# Nanobody mutations against the ricin B-type lectin domain of abrin-c

Target, the abrin-c lectin domain: TSPFVTSISGYSDLCMQAQGSNVWLADCDNNKKEQQWALYTDGSIRSVQNTNNCLTSKDHKQGSPIVLMACSNGWASQRWLFKNDGSIYNLHDDMVMDVKRSDPSLKEIILHPYHGKPNQIWLTL

Starting nanobody (both chains numbered sequentially): QVQLVESGGGLVQPGRSLRLSCAASGYTVRYFTMAWYRQAPGKQRELVASIDYEGITNYADSVKGRFTISRDNGKNTVYLQMNSLKPEDTAVYYCNVLKGQYWGQGTQVTVSS

All structures and effects on binding described here were computed predictions, and none was measured.

## Q101F

Binder Q101, in CDR3, hydrogen-bonded to target S7 and N30 and rested against N30. Taken on its own, Q101F appeared to strongly disfavor predicted binding. The variant could not be placed reliably on the target. Phenylalanine cannot make the amide's hydrogen bonds, and here its ring presumably offered too little in return.

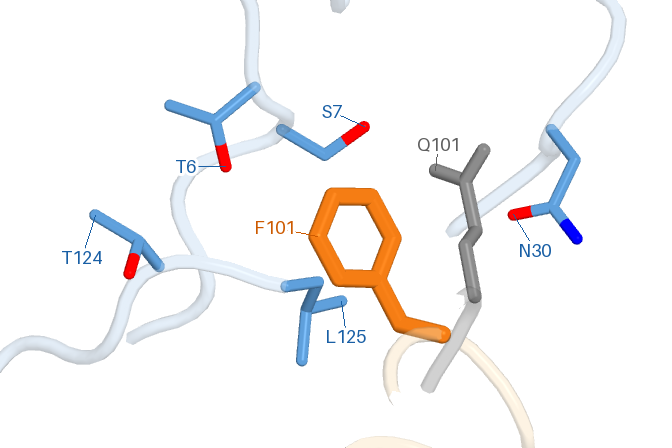
Q101F overlaid on the earlier pose, with the old side chain gray, the new one orange, and target S7, N30, T124 and L125 blue. Dashes in these pictures mark polar contacts in a single prediction; some don't hold up in repeat predictions, and the text doesn't count them.

## T28P

Binder T28, in CDR1, only grazed target N84, D85, G86, I121 and L123. From what the model said, T28P likely diminished binding severely. No dependable pose emerged. With so little contact to lose, the cost may have come from proline constraining the loop's backbone.

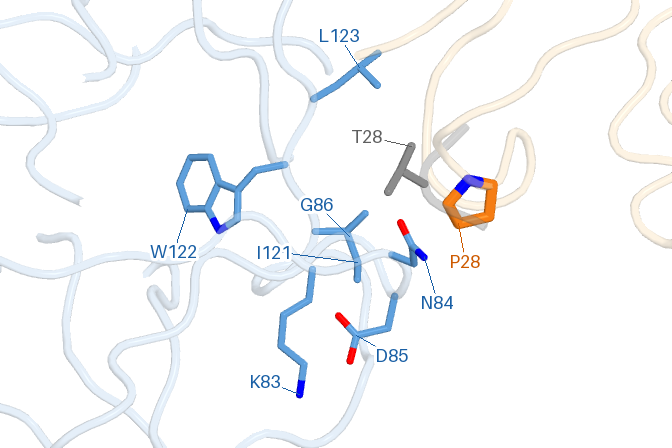
T28P near target N84, D85, G86, I121 and L123.

## L98G

Binder L98, in CDR3, had no consistent contact with the target. The predicted effect of L98G on binding, judged against the starting design, was an improvement, and this variant became the working design.

G98 made no consistent contact either, but other residues adjusted. Binder K99 settled against target D13, and binder Q1 hydrogen-bonded to the backbone of target L125, while binder V97 left target L123. Glycine may have freed CDR3 to bring its lysine toward the acidic D13.

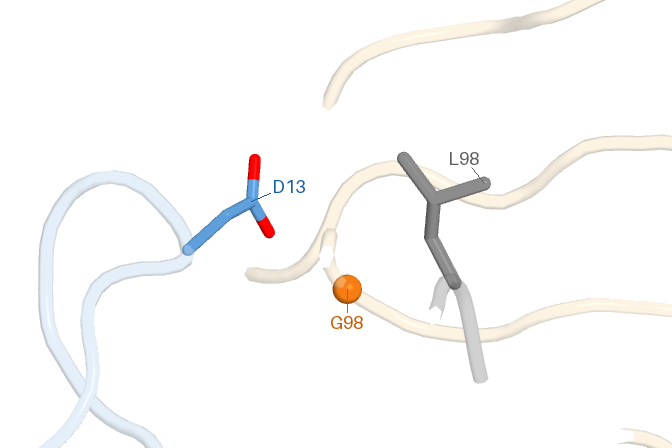
L98G with target D13.

## Q101F, with G98 in place

Binder Q101 now lay against target N30 and hydrogen-bonded to it through the backbone. Engineered into the working design, Q101F was predicted to loosen binding greatly. The pose was again uncertain, so any freedom given by G98 was apparently insufficient to accommodate the ring.

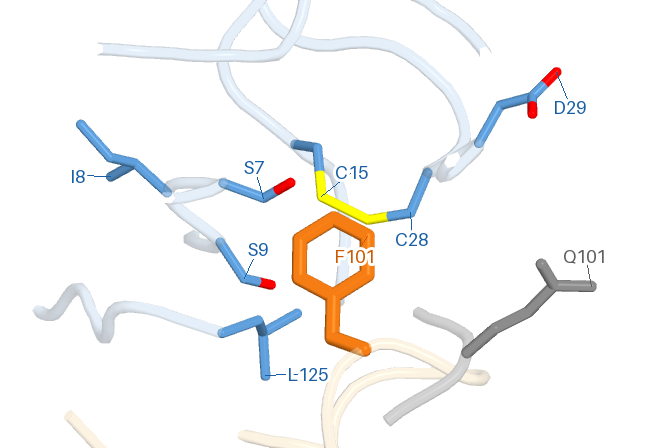
Q101F overlaid on the earlier pose, near target S7, S9, C28 and L125.

## Y27S, Y31I and F32W

All three positions lay in CDR1. Binder Y27 packed against target L123 and T124 and hydrogen-bonded to T124, binder Y31 covered target P118 and I121, and binder F32 sat among target S9, G10, I121, W122 and L123.

Taken together, the mutations appeared to heavily disfavor predicted binding. No clear pose remained. Removing two rings and enlarging another probably spoiled the loop's fit, though no single mutation could be blamed.

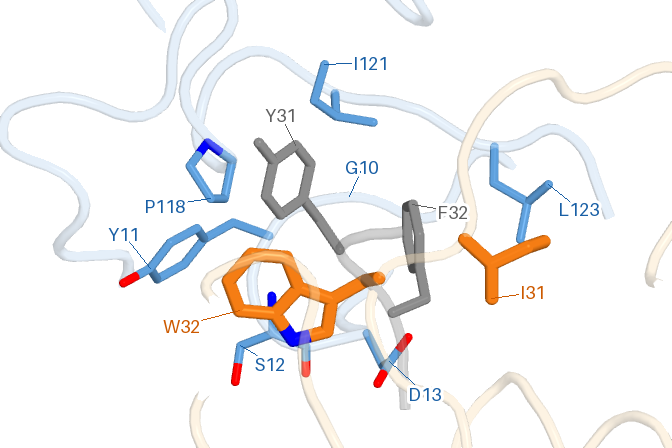
F32W and Y31I near target G10, P118, I121 and L123.

## Y31N, G100D and Y102D

Binder Y31 lay on target P118 and I121. In CDR3, G100 had no regular contact, and Y102 leaned on target L125. According to the model, this combination likely diminished binding by a wide margin.

The variant found no settled position. Polar groups replaced rings on nonpolar surfaces, and the added negative charge may have been unwelcome near target D13, but these effects could not be separated.

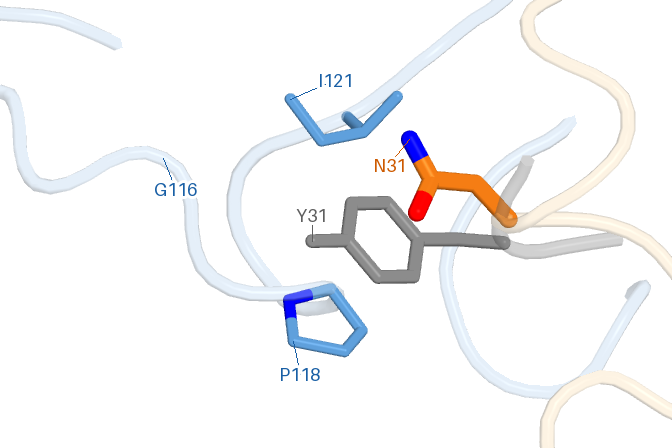
Y31N overlaid on the earlier pose, beside target G116, P118 and I121.

## Y27W

Binder Y27 rested on target L123 and T124, with a hydrogen bond to the latter. The computed effect of Y27W on binding, judged against the working design, was a large reduction. The model gave no trustworthy pose. Tryptophan is aromatic and can donate a hydrogen bond, but it probably could not reproduce tyrosine's shape and terminal hydroxyl.

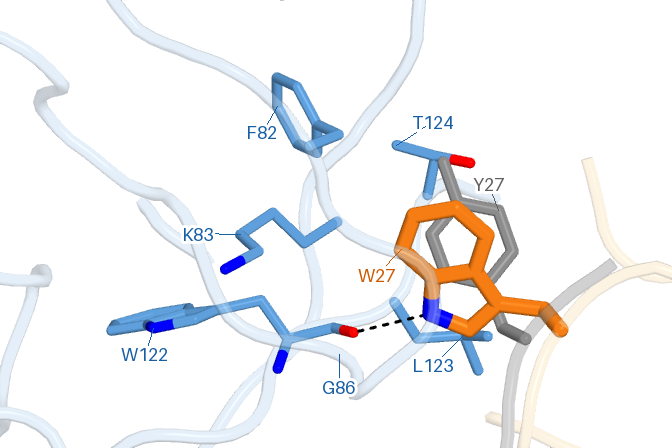
Y27W near target F82, W122, L123 and T124.

## Y27V, Y31W and Y53D

Binder Y27 contacted target L123 and T124, binder Y31 contacted target P118 and I121, and Y53 in CDR2 also touched P118. Introduced into the working design, these mutations were predicted to loosen binding drastically.

The complex was left poorly defined. Losing Y27 might have been enough, although a larger ring and a carboxylate beside target P118 could also have contributed.

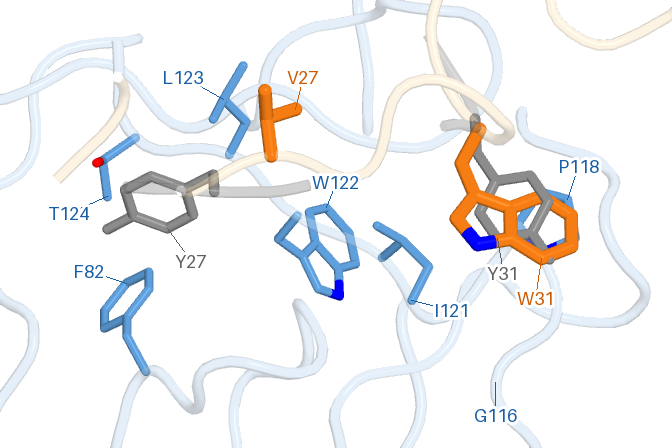
Y31W and Y27V near target P118, I121, L123 and T124.

## Q101W

Binder Q101 packed against target N30 and made a backbone hydrogen bond to it. By itself, Q101W appeared to sharply disfavor predicted binding. Like phenylalanine before it, tryptophan yielded no reliable pose, suggesting that this version of the binder did not readily seat a large ring there.

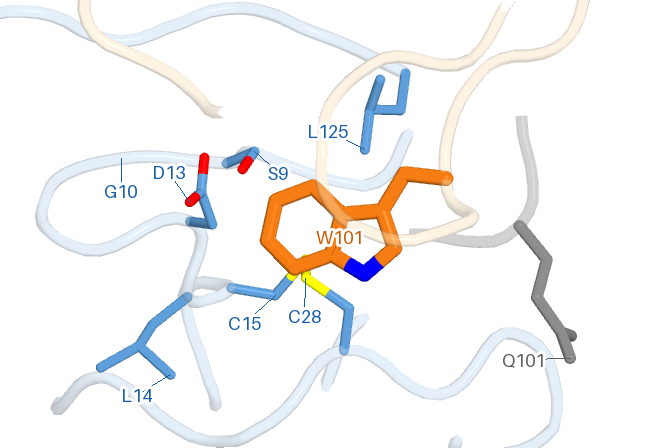
Q101W overlaid on the earlier pose, near target S9, D13, C15, C28 and L125.

## T33K

Binder T33, in CDR1, hydrogen-bonded to target D13 through both backbone and side chain. From what the model said, T33K likely diminished binding substantially. No convincing pose was found. Although lysine complements aspartate in charge, it was probably too long to replace threonine's close-range hydroxyl bond.

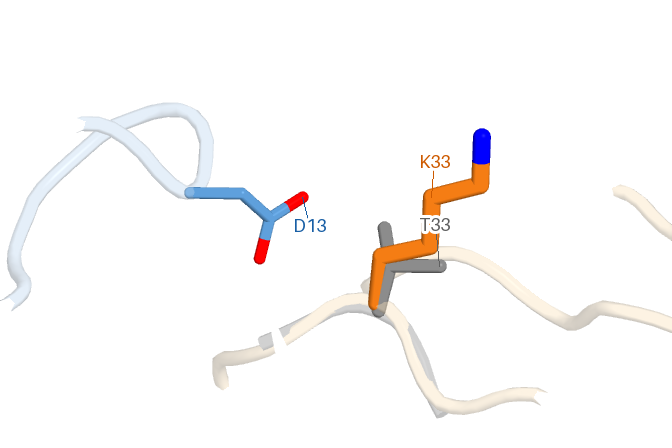
T33K beside target D13.

## F32L

Binder F32 nestled between target S9 and G10 on one strand and I121, W122 and L123. The predicted effect of F32L on binding, relative to the working design, was a steep reduction. The binder's placement became uncertain. Leucine kept the nonpolar character, so the site probably depended on the size and flat shape of the phenyl ring.

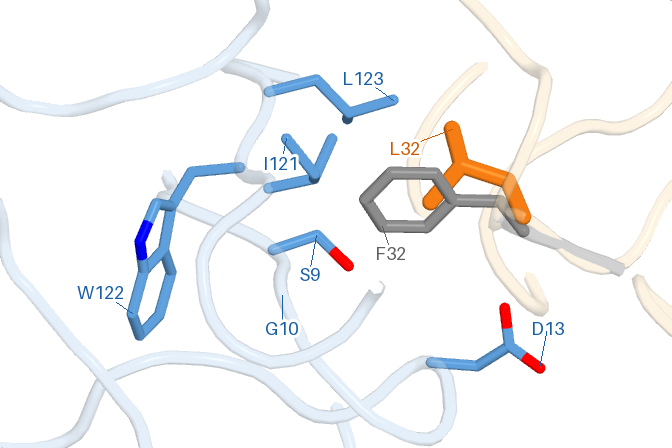
F32L among target S9, G10, I121, W122 and L123.

## T28V, Y53W and Q101Y

Binder T28 brushed target D85, I121 and L123, binder Y53 touched target P118, and binder Q101 engaged target N30. Engineered into the working design, the three mutations loosened predicted binding.

V28 packed on target L123, and W53 stayed on P118. Y101 hydrogen-bonded to target S7 and lay across S7, C28, D29, N30 and L125. Binder Y27 gained target G86, I121 and a hydrogen bond to the W122 backbone, while binder Q1 lost its hold on L125. The added contacts did not explain the decline, and no mutation was isolated.

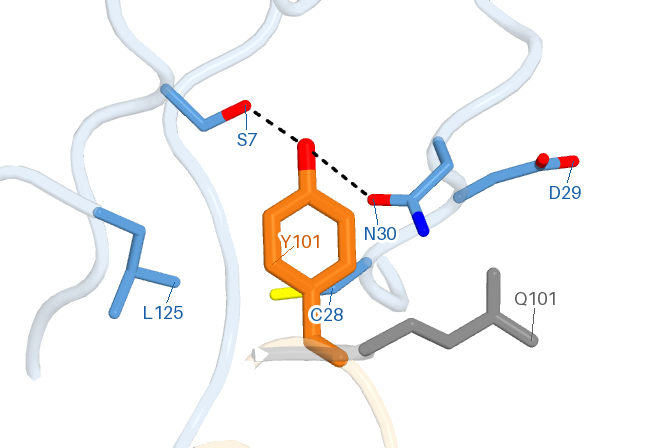
Q101Y against target S7, C28, D29, N30 and L125.

## Y31F

Binder Y31 laid its ring over target P118 and I121. Taken on its own, Y31F appeared to favor predicted binding, and it joined L98G in the working design.

F31 touched the same residues, so the contacts alone did not account for the gain. Plausibly, the ring supplied the useful packing, while the hydroxyl had been costly to desolvate beside nonpolar side chains.

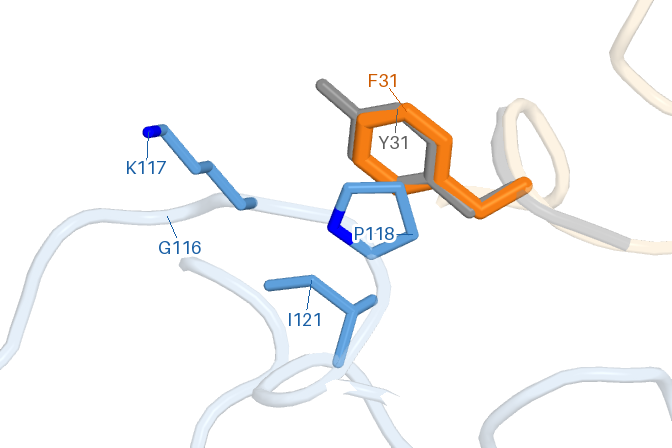
Y31F against target P118 and I121.

## Q101F, with F31 and G98 in place

Binder Q101 now packed on target N30 and hydrogen-bonded to it through both backbone and side chain. By the model's account, Q101F likely diminished binding, though less severely than before.

This time a pose held, with F101 against target S7, C28, D29, N30 and L125. Packing on this largely polar patch apparently did not repay the lost hydrogen bonds.

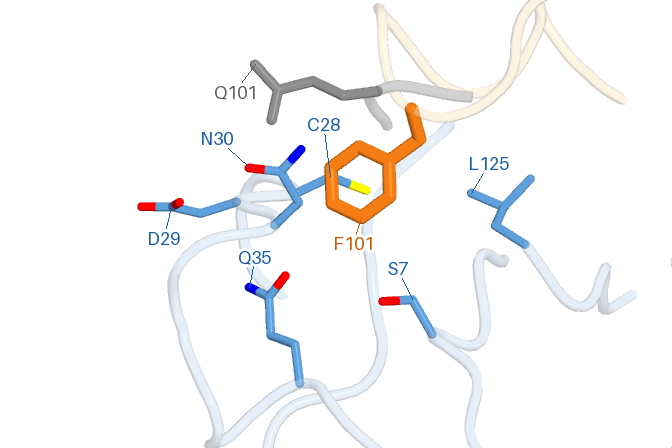
Q101F against target S7, C28, D29, N30 and L125.

## T28P, with F31 and G98 in place

Binder T28 made only glancing contact with target I121 and L123. The computed effect of T28P on binding, judged against the working design, was a reduction.

P28 packed against target D85 and G86. Binder Q1 gained contact with target F4, but binder Q101 lost its backbone hydrogen bond to target N30. A stiffened CDR1 may have nudged the whole binder, at a cost elsewhere in the interface.

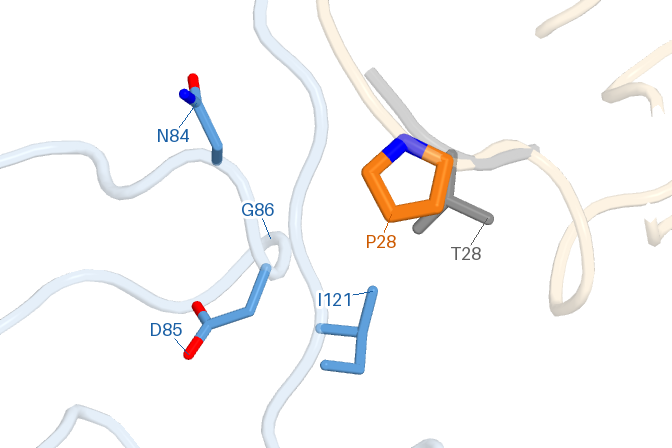
T28P beside target D85, G86 and I121.

## Y27F

Binder Y27 still packed on target L123 and T124 and hydrogen-bonded to T124. Built into the working design, Y27F was predicted to loosen binding greatly. No reliable pose survived. Because only the hydroxyl was removed, this was the clearest sign that its hydrogen bond mattered, in contrast to position 31.

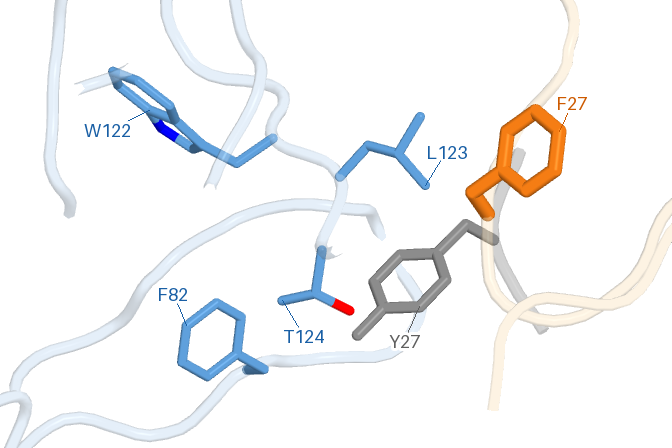
Y27F near target F82, W122, L123 and T124.

## M34R, Y53F and Q101F

Binder M34, in CDR1, had no persistent target contact. Binder Y53 touched target P118, and binder Q101 was hydrogen-bonded to target N30. Taken together, the mutations appeared to favor predicted binding, and all three entered the working design.

The pose shifted. F101 now lay against target S7, S9, L123, T124 and L125, and F53 reached target Y11 as well as P118. R34 made no lasting contact. Binder Y27 packed on target D85 and hydrogen-bonded to its backbone, and binder T28 settled onto target I121. Binder Q1 and V2 lost their hydrogen bonds to target T124, and Q1 left L125.

Q101F alone had lowered predicted binding in the same background, so one or both of its companions mattered. They may have favored a pose that gave the ring a more nonpolar seat between the target's leucines.

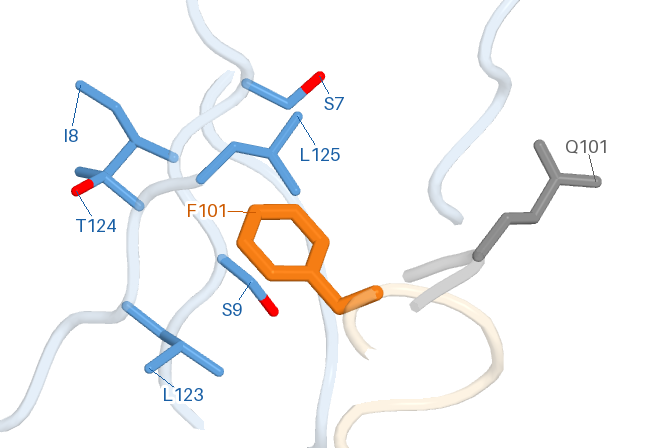
Q101F near target S7, S9, L123, T124 and L125, with the old binder overlaid on the new pose.

## T28L, F31L and F101I

Binder T28 touched target I121, binder F31 covered target P118 and I121, and binder F101 spanned target S7, S9 and L123 through L125. From what the model said, the combination likely diminished binding greatly.

L28 contacted target D85, G86 and I121, but L31 kept only I121, and I101 moved to target C15 and C28. Binder Y102 gained target S9 and a hydrogen bond to the L123 backbone, whereas binder Y27 lost D85 and binder F53 lost Y11. The branched side chains probably could not replace the rings' broad coverage, though individual contributions remained unresolved.

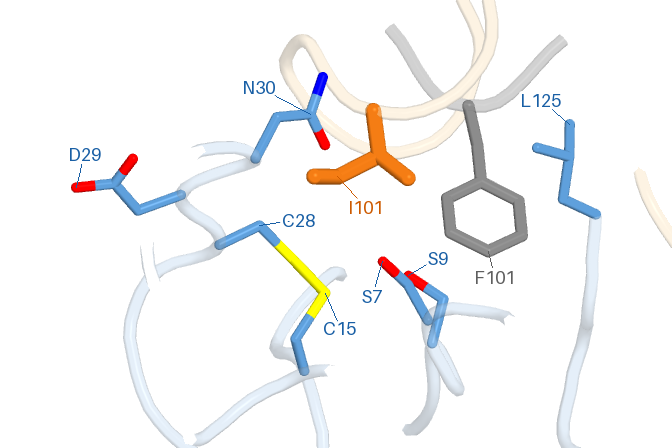
F101I near target S7, S9, C15, C28 and L125.

## The best design

The best design carried L98G, Y31F, M34R, Y53F and Q101F. Its predicted binding was far better than the starting nanobody's, although the modelled interface was only moderately confident.

Final sequence: QVQLVESGGGLVQPGRSLRLSCAASGYTVRFFTRAWYRQAPGKQRELVASIDFEGITNYADSVKGRFTISRDNGKNTVYLQMNSLKPEDTAVYYCNVGKGFYWGQGTQVTVSS

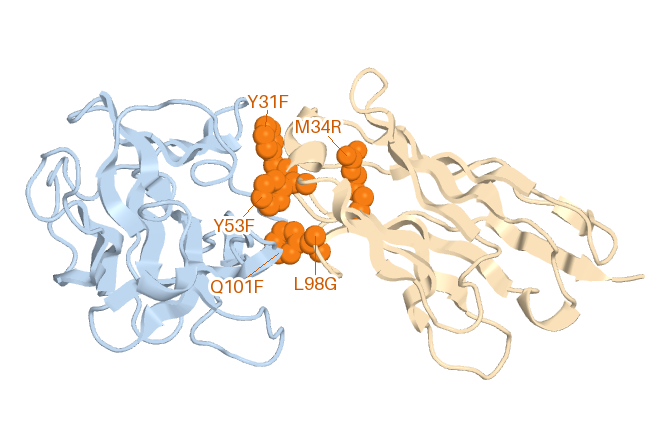
The final complex, with the target pale blue, the binder pale orange and side chains that differ from the start as orange spheres.

## What this target wants from a binder

The predictions favored aromatic rings around the target's P118 and I121–L125 surface. Binder F32 sat centrally, between target S9 and G10 and I121–L123, with F31 on P118 and I121 and F53 on Y11 and P118. Binder F101 and Y102 shared target L123 and L125, and Y102 hydrogen-bonded to the T124 backbone. F101 was favored only together with R34 and F53; otherwise glutamine did better.

Polar groups were favored where they had partners. Binder position 27 needed tyrosine, whose hydroxyl finally reached the target D85 backbone. Target D13 suited a short hydrogen-bonding threonine at binder position 33, with binder K99 alongside. Glycine at binder position 98 seemed to help indirectly.

The predictions argued against proline at binder position 28, lysine at 33, leucine at 32 and every tested replacement of Y27. Variants containing tryptophan substitutions or new aspartates also fared poorly, though mostly in combinations. Extra contacts alone were no guarantee of better predicted binding.